The target is an AlpA family transcriptional regulator: MTDNTPRLIGRKDAAAYCGIAESTFSLWVATYKMPPCISGTRKWDRRAIDAKLDEISGLTPADQEDPYDKWMREHPDR

The starting binder is an antibody Fv: VH: QITLKESGPTLVKPTQTLTLTCTVSGFSLTSYHVHWIRQPPGKALEWLGVIFPDGEKYYNAAFMSRLTITKDNSKNQVVLTMNNMDPVDTATYYCARMSNDSGALDYWGQGTLVTVSS VL: DIQMTQSPSSLSASVGDRVTITCKASQDLLDLLAWYQQKPGKAPKLLIYDTSSRATGVPDRFSGSGYGTDFTFTISSLQPEDIATYFCQQLRGKERTFGQGTKLEIK

Structure prediction before any mutation:
Amino acid sequence: MTDNTPRLIGRKDAAAYCGIAESTFSLWVATYKMPPCISGTRKWDRRAIDAKLDEISGLTPADQEDPYDKWMREHPDR
Amino acid sequence: QITLKESGPTLVKPTQTLTLTCTVSGFSLTSYHVHWIRQPPGKALEWLGVIFPDGEKYYNAAFMSRLTITKDNSKNQVVLTMNNMDPVDTATYYCARMSNDSGALDYWGQGTLVTVSS
Amino acid sequence: DIQMTQSPSSLSASVGDRVTITCKASQDLLDLLAWYQQKPGKAPKLLIYDTSSRATGVPDRFSGSGYGTDFTFTISSLQPEDIATYFCQQLRGKERTFGQGTKLEIK
Repeated sequence: MTDNTPRLIGRKDAAAYCGIAESTFSLWVATYKMPPCISGTRKWDRRAIDAKLDEISGLTPADQEDPYDKWMREHPDR
Repeated sequence: QITLKESGPTLVKPTQTLTLTCTVSGFSLTSYHVHWIRQPPGKALEWLGVIFPDGEKYYNAAFMSRLTITKDNSKNQVVLTMNNMDPVDTATYYCARMSNDSGALDYWGQGTLVTVSS
Repeated sequence: DIQMTQSPSSLSASVGDRVTITCKASQDLLDLLAWYQQKPGKAPKLLIYDTSSRATGVPDRFSGSGYGTDFTFTISSLQPEDIATYFCQQLRGKERTFGQGTKLEIK
């Protein structure tokens, strides 16, 4: 990790990282706009937050996508 | 007025595939998540899965191998498909809308009882 | 995933009584919890979200509290129309699991 920011961050820091209020961050978790916190903790993985924001913002090009996730997206019926 | 209504067969034989349709009115499937929940007679609510406005889906891990949720935004329809039905799958099946203001399920269909028996 | 356990499984109370139902989560939910009422033969109805916020049109006698893993739902003065089964639901995880329910009867 080339920066000193912790990868696992609590709700206060996760909300600040996103530039939103804590209550808004919780609403985004409840409405699937943010990932759930790490199982058994009150911490979020900052990279999971970034991945969700990239997805919402349209910043996840198909050629950078995991092949399994690409297949699931292209075959939504399963 | 916001409504959801489940429709489909009420009797299914073991091993058959169940298909239920949730028809919605008063809101757009491009703006709201829709969840499927079931309730075996006299038992607890069991969350099955959710379909997103953009078509992304999450499923209950216990059903992931045989459960599919799809939708047609223009027809206002969300479709539940469950393969390999068993008598333990006998339940009332509900679709419900998720509130954008809370993430909770603010409107529910009346439910449809599906019986799985020989 | 996240297990939700309600207590008690059933109870009987008199009109006017204060009723308390608890819900315990296997993982910390923060305040991401909802409560539903299901009257016999009907679909569930949302009562409480965000642990303590009442949904539109829900009477003041219904309230919720808690944080983390321990949550409480209270009816301050039980009414005859409150005969129902009550469910909690966690909103933390991808899988939005419910508690097993508490059946409330009036003496």

HC and LC mark the binder's heavy and light chains, and numbering is sequential along each chain shown. Nothing here has been assayed; every structure and every effect on binding is a model's prediction.

The site combines helices and loops. Target Tyr32 lies against HC His33, His35, Val50, Phe52, Tyr58 and Met98, while LC Leu32, Leu91 and Arg96 meet the target helix running from Ser26 to Thr31. CDR-L3 also follows the target's Pro36 loop, and CDR-L1 reaches target Arg11, Ser39, Arg42 and Trp44. The starting design serves as the current lead until a candidate outranks it.

## Candidate 1: HC S99D

The edit under evaluation is HC S99D, and the result is a far looser predicted binder than the current lead. In CDR-H3, Ser99 only grazes target Thr31. With aspartate, no reliable complex emerges, so contacts cannot explain the loss, though a charge may be costly to accommodate here.

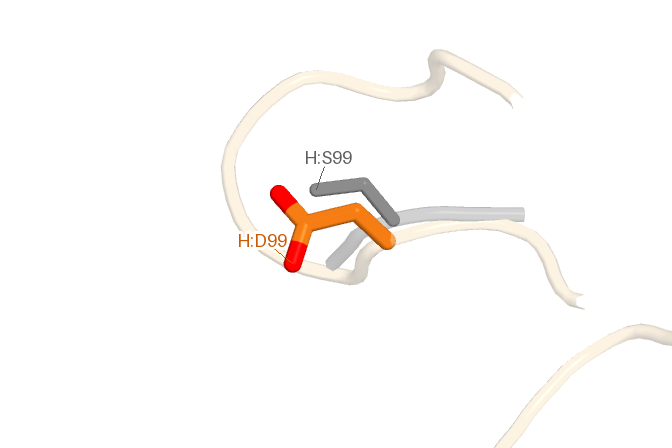
HC S99D, with the old side chain in gray and the new in orange; target residues, blue in close-ups, are too distant to be drawn here. Each close-up shows one of several predicted models, with close polar atoms joined by dashes; the discussion ignores those that don't recur across predictions.

## Candidate 2: HC E56S

HC E56S is predicted to be about neutral for binding, so the current lead stays. Glu56 in CDR-H2 sits near the like-charged target Glu55, whereas serine makes no lasting target contact. Removing that repulsion is apparently not enough to help.

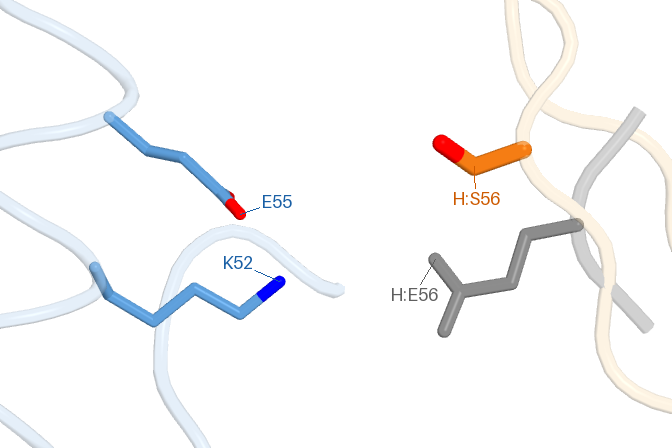
HC E56S beside target Lys52 and Glu55.

## Candidate 3: LC L30T

All told, the LC L30T variant is expected to bind more weakly than the current lead. Leu30 in CDR-L1 rests against target Arg11, Arg42 and Trp44, and the threonine variant cannot be placed with confidence. A shorter, more polar side chain probably covers the tryptophan ring and arginine stems less well.

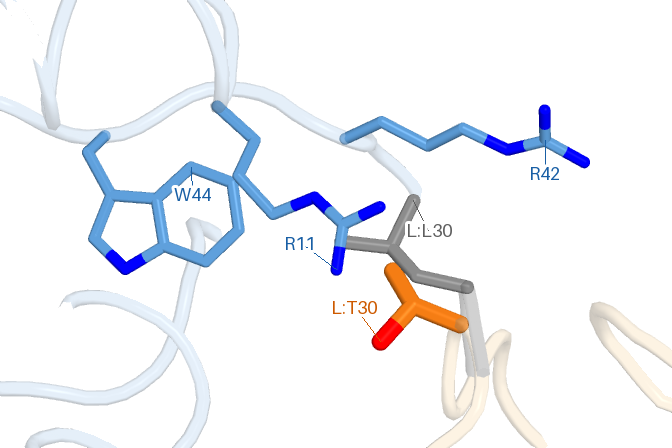
LC L30T with target Arg11, Arg42 and Trp44.

## Candidate 4: LC R92A

Here the edit is LC R92A, and the resulting binder is modelled as tighter, becoming the current lead. Arg92 in CDR-L3 hydrogen-bonds to the backbone of target Cys37, Ile38 and Thr41 and leans on Cys37. Alanine merely brushes target Val29 and Pro36, and LC Leu91 loses its packing against target Ala30. Lost contacts do not explain a gain; perhaps ordering and desolvating the arginine costs more than its bonds return.

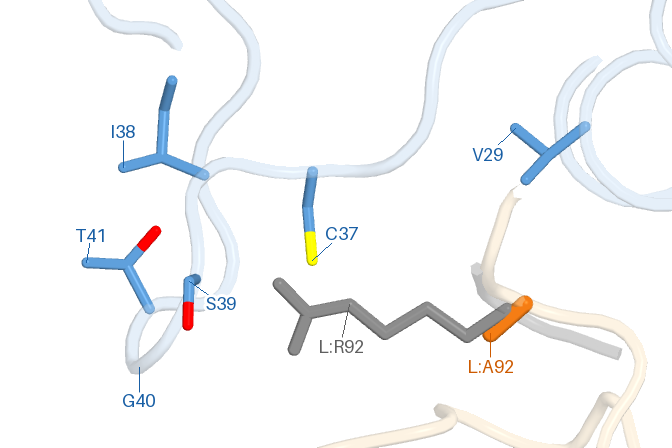
LC R92A with target Val29 and the stretch from Cys37 to Thr41.

## Candidate 5: HC F52L

Relative to the current lead, HC F52L is computed to be roughly neutral for binding. Leucine at this CDR-H2 position meets target Tyr32 as phenylalanine does, suggesting that the ring is dispensable. HC His33 gains a hydrogen bond to the target Thr31 backbone, and HC Glu56 a salt bridge to target Lys52, without net benefit. Phe52 stays.

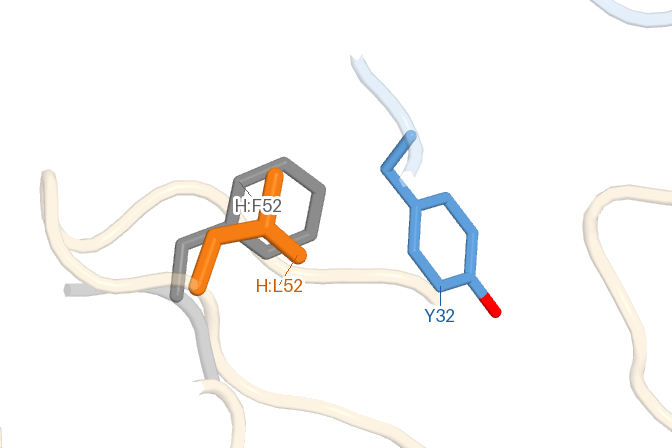
HC F52L next to target Tyr32.

## Candidate 6: LC L30E

Overall, the LC L30E variant is predicted to bind far more weakly than the current lead. Leucine lies against target Arg11, Arg42 and Trp44. In an altered pose, glutamate forms salt bridges with those arginines and still packs against Arg42, but it leaves Trp44 and approaches the like-charged target Glu22. Charge pairing seems a poor substitute for nonpolar coverage here.

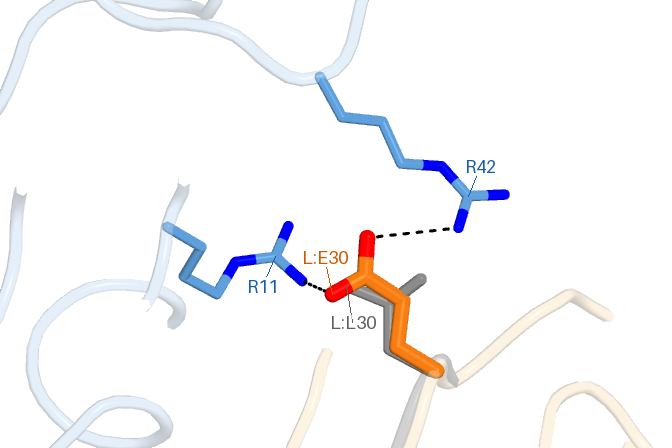
LC L30E with target Arg11 and Arg42, the old binder superimposed on the new pose.

## Candidate 7: HC V50M

This candidate tests HC V50M, and it is a far looser modelled binder than the current lead. Val50 in CDR-H2 belongs to the cluster around target Tyr32, and methionine yields no dependable pose. Both are hydrophobic, so shape is the likely problem: a longer chain may crowd the tyrosine.

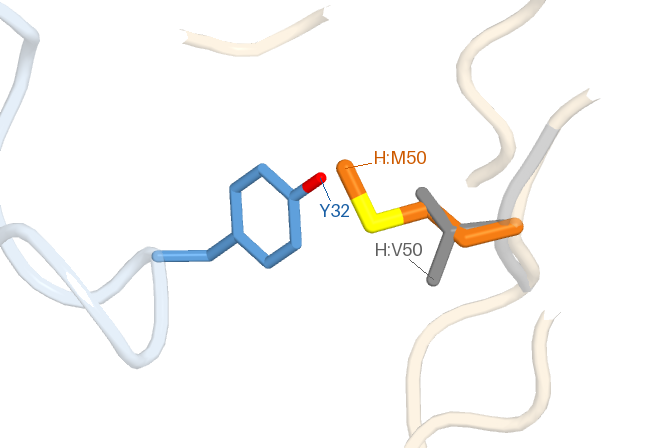
HC V50M with target Tyr32, the variant superimposed on the earlier design's pose.

## Candidate 8: HC E56Q

HC E56Q is predicted to benefit binding, and it joins LC R92A in the current lead. Where glutamate faces target Glu55 with a like charge, glutamine hydrogen-bonds to it. LC Leu32 also gains packing against target Ala30. Since serine removes the charge without benefit, albeit in an earlier lead, the advantage plausibly comes from a neutral donor long enough to reach.

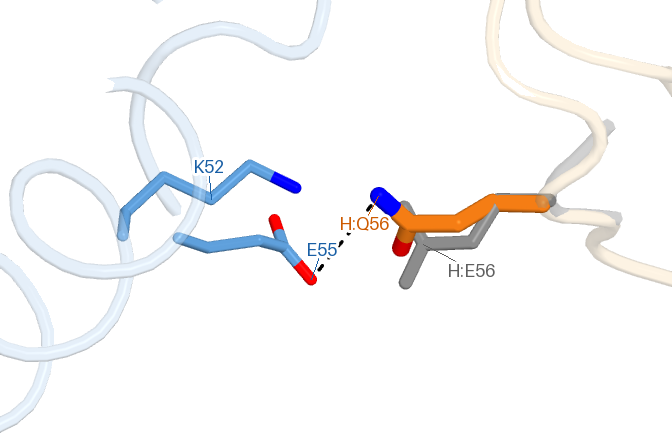
HC E56Q beside target Lys52 and Glu55.

## Candidate 9: LC L30E

All told, LC L30E on this updated lead gives far weaker computed binding. Leucine here contacts target Arg42 and Trp44, while glutamate packs and forms salt bridges with target Arg11 and Arg42. Again the pose changes and the Trp44 contact disappears, strengthening the inference that this patch prefers a nonpolar partner.

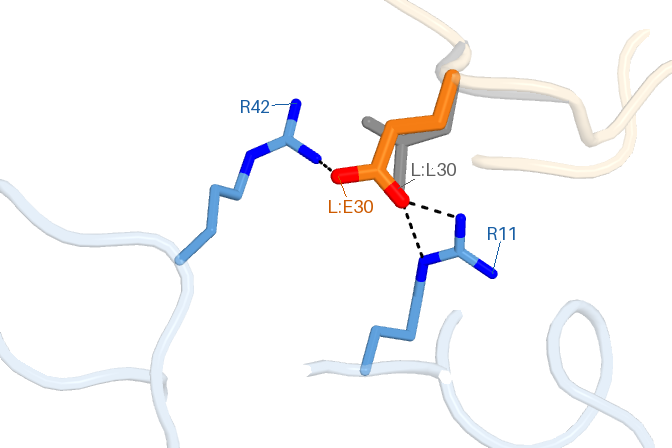
LC L30E near target Arg11 and Arg42, the old binder overlaid on the new pose.

## Candidate 10: LC L32R

The edit being evaluated is LC L32R, and the expected result is a far looser binder than the current lead. Leu32 in CDR-L1 lies along the target helix at Ser26, Val29 and Ala30. Arginine leaves the complex without a trustworthy arrangement, probably because a long, charged side chain suits this close, largely nonpolar surface poorly.

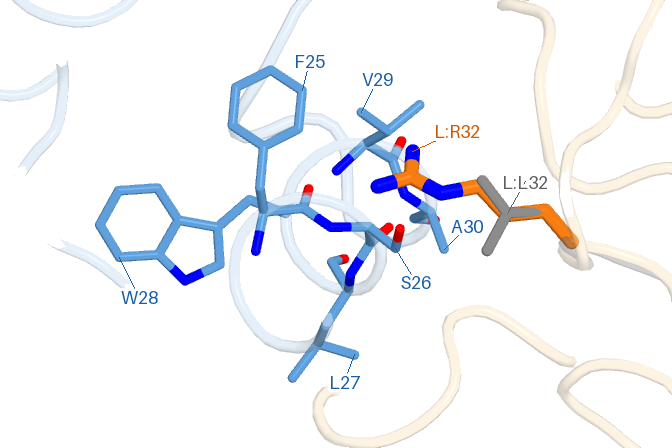
LC L32R with target Phe25 through Ala30, the variant overlaid on the earlier design's pose.

## Candidate 11: LC G93V

LC G93V is predicted to be detrimental to binding relative to the current lead. Gly93 in CDR-L3 skims target Tyr32 and Pro36, and valine packs against Pro36. LC Asp31 gains a salt bridge to target Arg11, but LC Gln27, Leu32 and Lys94 lose packing against target Ser39, Ala30 and Pro36, respectively. The added bulk appears to unsettle its neighbours.

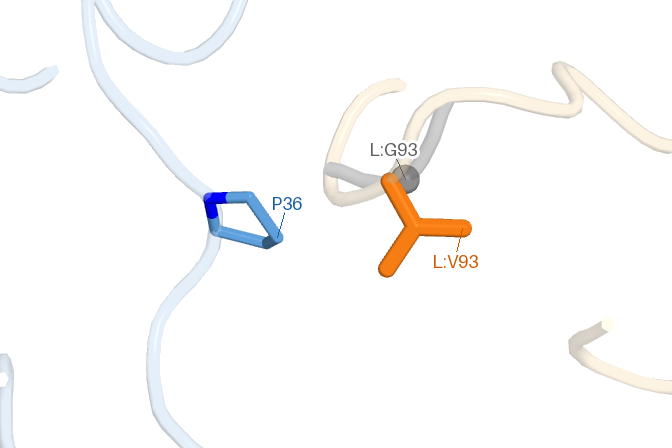
LC G93V with target Pro36, the old binder superimposed on the new pose.

## Candidate 12: HC G103Y

Overall, the HC G103Y variant is modelled to bind far more weakly than the current lead. Gly103 in CDR-H3 makes only glancing contact with target Ala30 and Thr31, and tyrosine gives no convincing placement. There may be no room for a ring, or the loop may need glycine's backbone freedom.

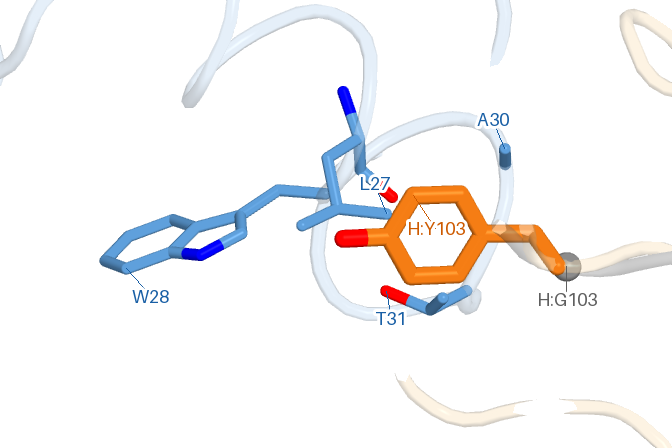
HC G103Y with target Leu27, Trp28, Ala30 and Thr31, the variant overlaid on the earlier design's pose.

## Candidate 13: HC Y58I

Here HC Y58I is evaluated, and the predicted binder is about as tight as the current lead, which keeps Tyr58. Either residue at this CDR-H2 position packs against target Tyr32, although with isoleucine LC Leu32 loses its packing against target Ala30. Hydrophobic bulk seems to matter more than the ring or hydroxyl.

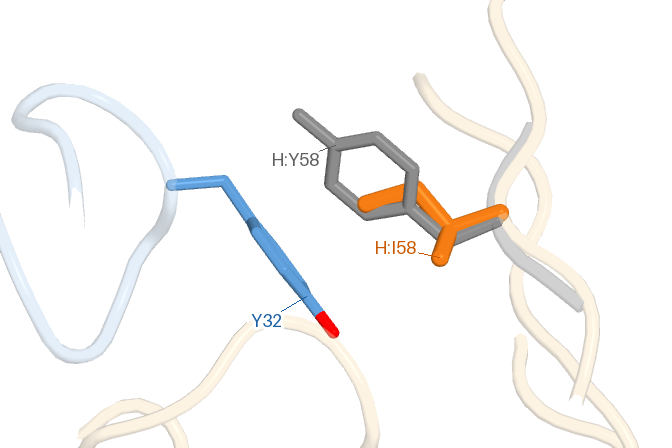
HC Y58I with target Tyr32, the old binder superimposed on the new pose.

## Candidate 14: HC S99Q

Relative to the current lead, HC S99Q is expected to harm binding. Glutamine, like serine, scarcely reaches target Thr31, and the hydrogen bond from HC Gln56 to target Glu55 is lost. Together with the aspartate result, this suggests that CDR-H3 prefers a small, neutral residue here.

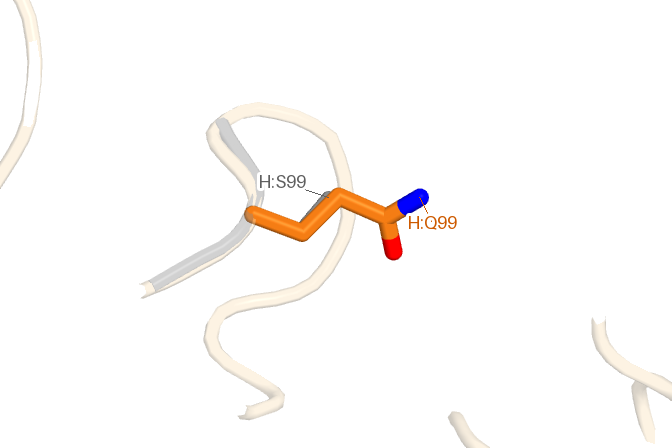
HC S99Q, the old binder overlaid on the new pose, with no target residue near enough to draw.

## Candidate 15: LC L30F

All told, the LC L30F variant is predicted to bind more strongly, and it becomes the current lead. Phenylalanine keeps leucine's packing against target Arg42 and Trp44 and extends it to Arg11. LC Gln27 gains a hydrogen bond to the target Gly40 backbone, while LC Leu32 loses packing against target Ala30. A broad aromatic face can lie against both arginine and tryptophan, which may be what threonine and glutamate lack.

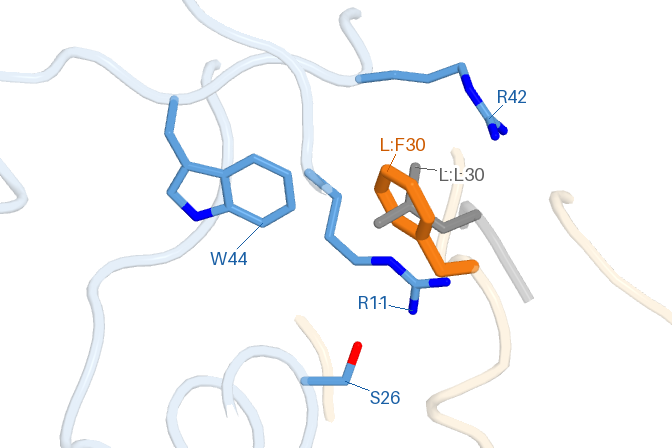
LC L30F among target Arg11, Ser26, Arg42 and Trp44.

## Candidate 16: LC L91W

This candidate carries LC L91W, and it is computed to be a far looser binder than the current lead. Leu91 in CDR-L3 lightly touches target Val29 and Ala30, and no reliable pose is found with tryptophan. Light contact need not mean spare room, and the large ring may crowd the helix or neighbouring binder loops.

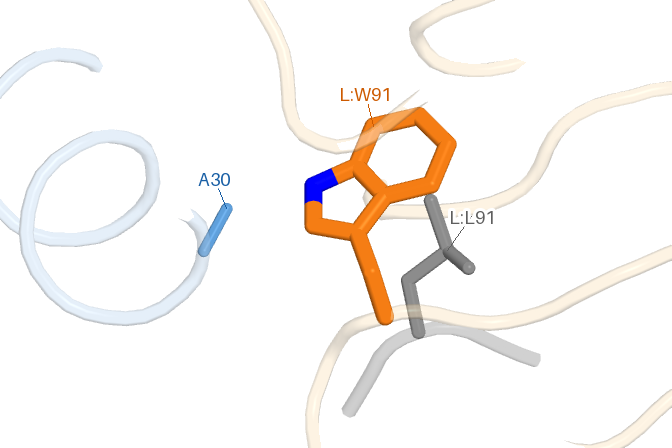
LC L91W next to target Ala30.

## Candidate 17: HC S102W

HC S102W is modelled as detrimental to binding relative to the current lead. Ser102 in CDR-H3 grazes target Leu27, Ala30 and Thr31. Tryptophan only brushes Leu27 and Ala30, so its extra surface apparently buys no useful packing.

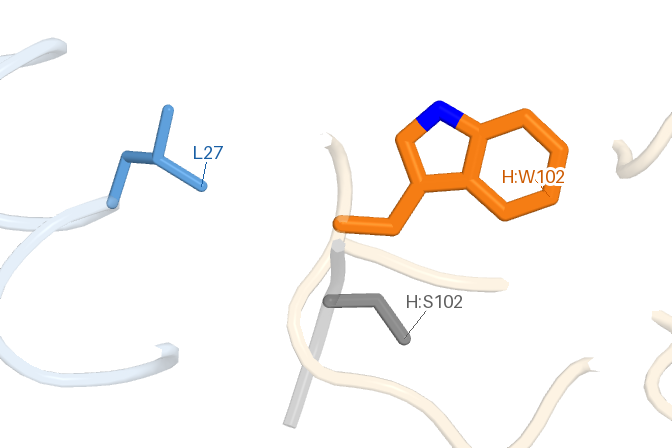
HC S102W beside target Leu27.

## Candidate 18: HC S102L

Overall, the HC S102L variant is expected to bind more weakly than the current lead. Of serine's faint contacts with target Leu27, Ala30 and Thr31, leucine retains only that with Leu27. With aromatic and aliphatic replacements both falling short, a small polar residue seems better suited here.

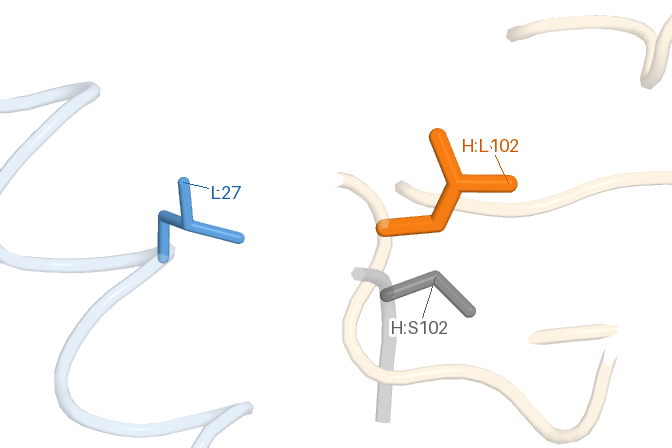
HC S102L beside target Leu27.

## What the predictions favor

The best design overall is candidate 15, which combines LC R92A, HC E56Q and LC L30F: VH: QITLKESGPTLVKPTQTLTLTCTVSGFSLTSYHVHWIRQPPGKALEWLGVIFPDGQKYYNAAFMSRLTITKDNSKNQVVLTMNNMDPVDTATYYCARMSNDSGALDYWGQGTLVTVSS VL: DIQMTQSPSSLSASVGDRVTITCKASQDLFDLLAWYQQKPGKAPKLLIYDTSSRATGVPDRFSGSGYGTDFTFTISSLQPEDIATYFCQQLAGKERTFGQGTKLEIK

Its predicted binding is far better than that of the starting design, and its interface is modelled with confidence.

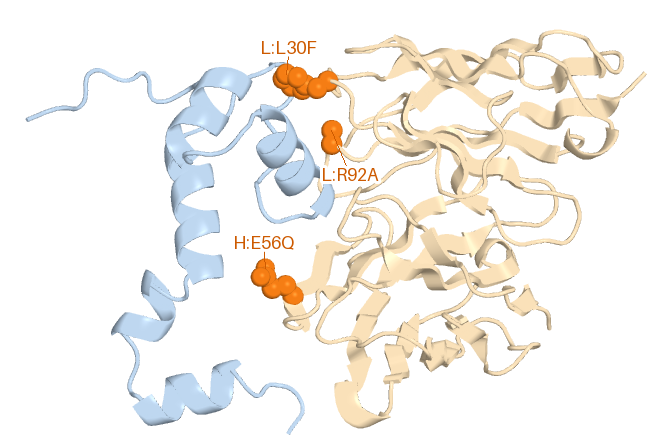
The whole final complex, with the target in pale blue, the binder in pale orange and side chains that differ from the start as orange spheres.

The predictions favor a largely hydrophobic enclosure for target Tyr32, built from HC His33, His35, Val50, Phe52, Tyr58 and Met98. Leucine at HC 52 or isoleucine at HC 58 serves about equally well, but HC 50 prefers compact valine to methionine. LC Arg96 and the LC Lys94 backbone hydrogen-bond to the same tyrosine, and Arg96 also bonds to the backbone of target Val29 and Ala30, though neither position is varied here.

On the target's Arg11, Arg42 and Trp44 patch, the favored partner is an aromatic residue at LC 30. Nearby, the unedited LC Asp28 pairs with target Arg42, and LC Gln27 bonds to target Ser39 and Gly40. Nonpolar leucine at LC 32 suits the target helix, a neutral donor with glutamine's reach at HC 56 suits target Glu55, and alanine is preferred to arginine at LC 92.

The predictions disfavor glutamate or threonine at LC 30, arginine at LC 32, and larger side chains at the lightly contacting HC 99, 102 and 103 and LC 91 and 93. Against this target they reward side chains that fit the available surface, and extra salt bridges or hydrogen bonds do not by themselves promise tighter predicted binding.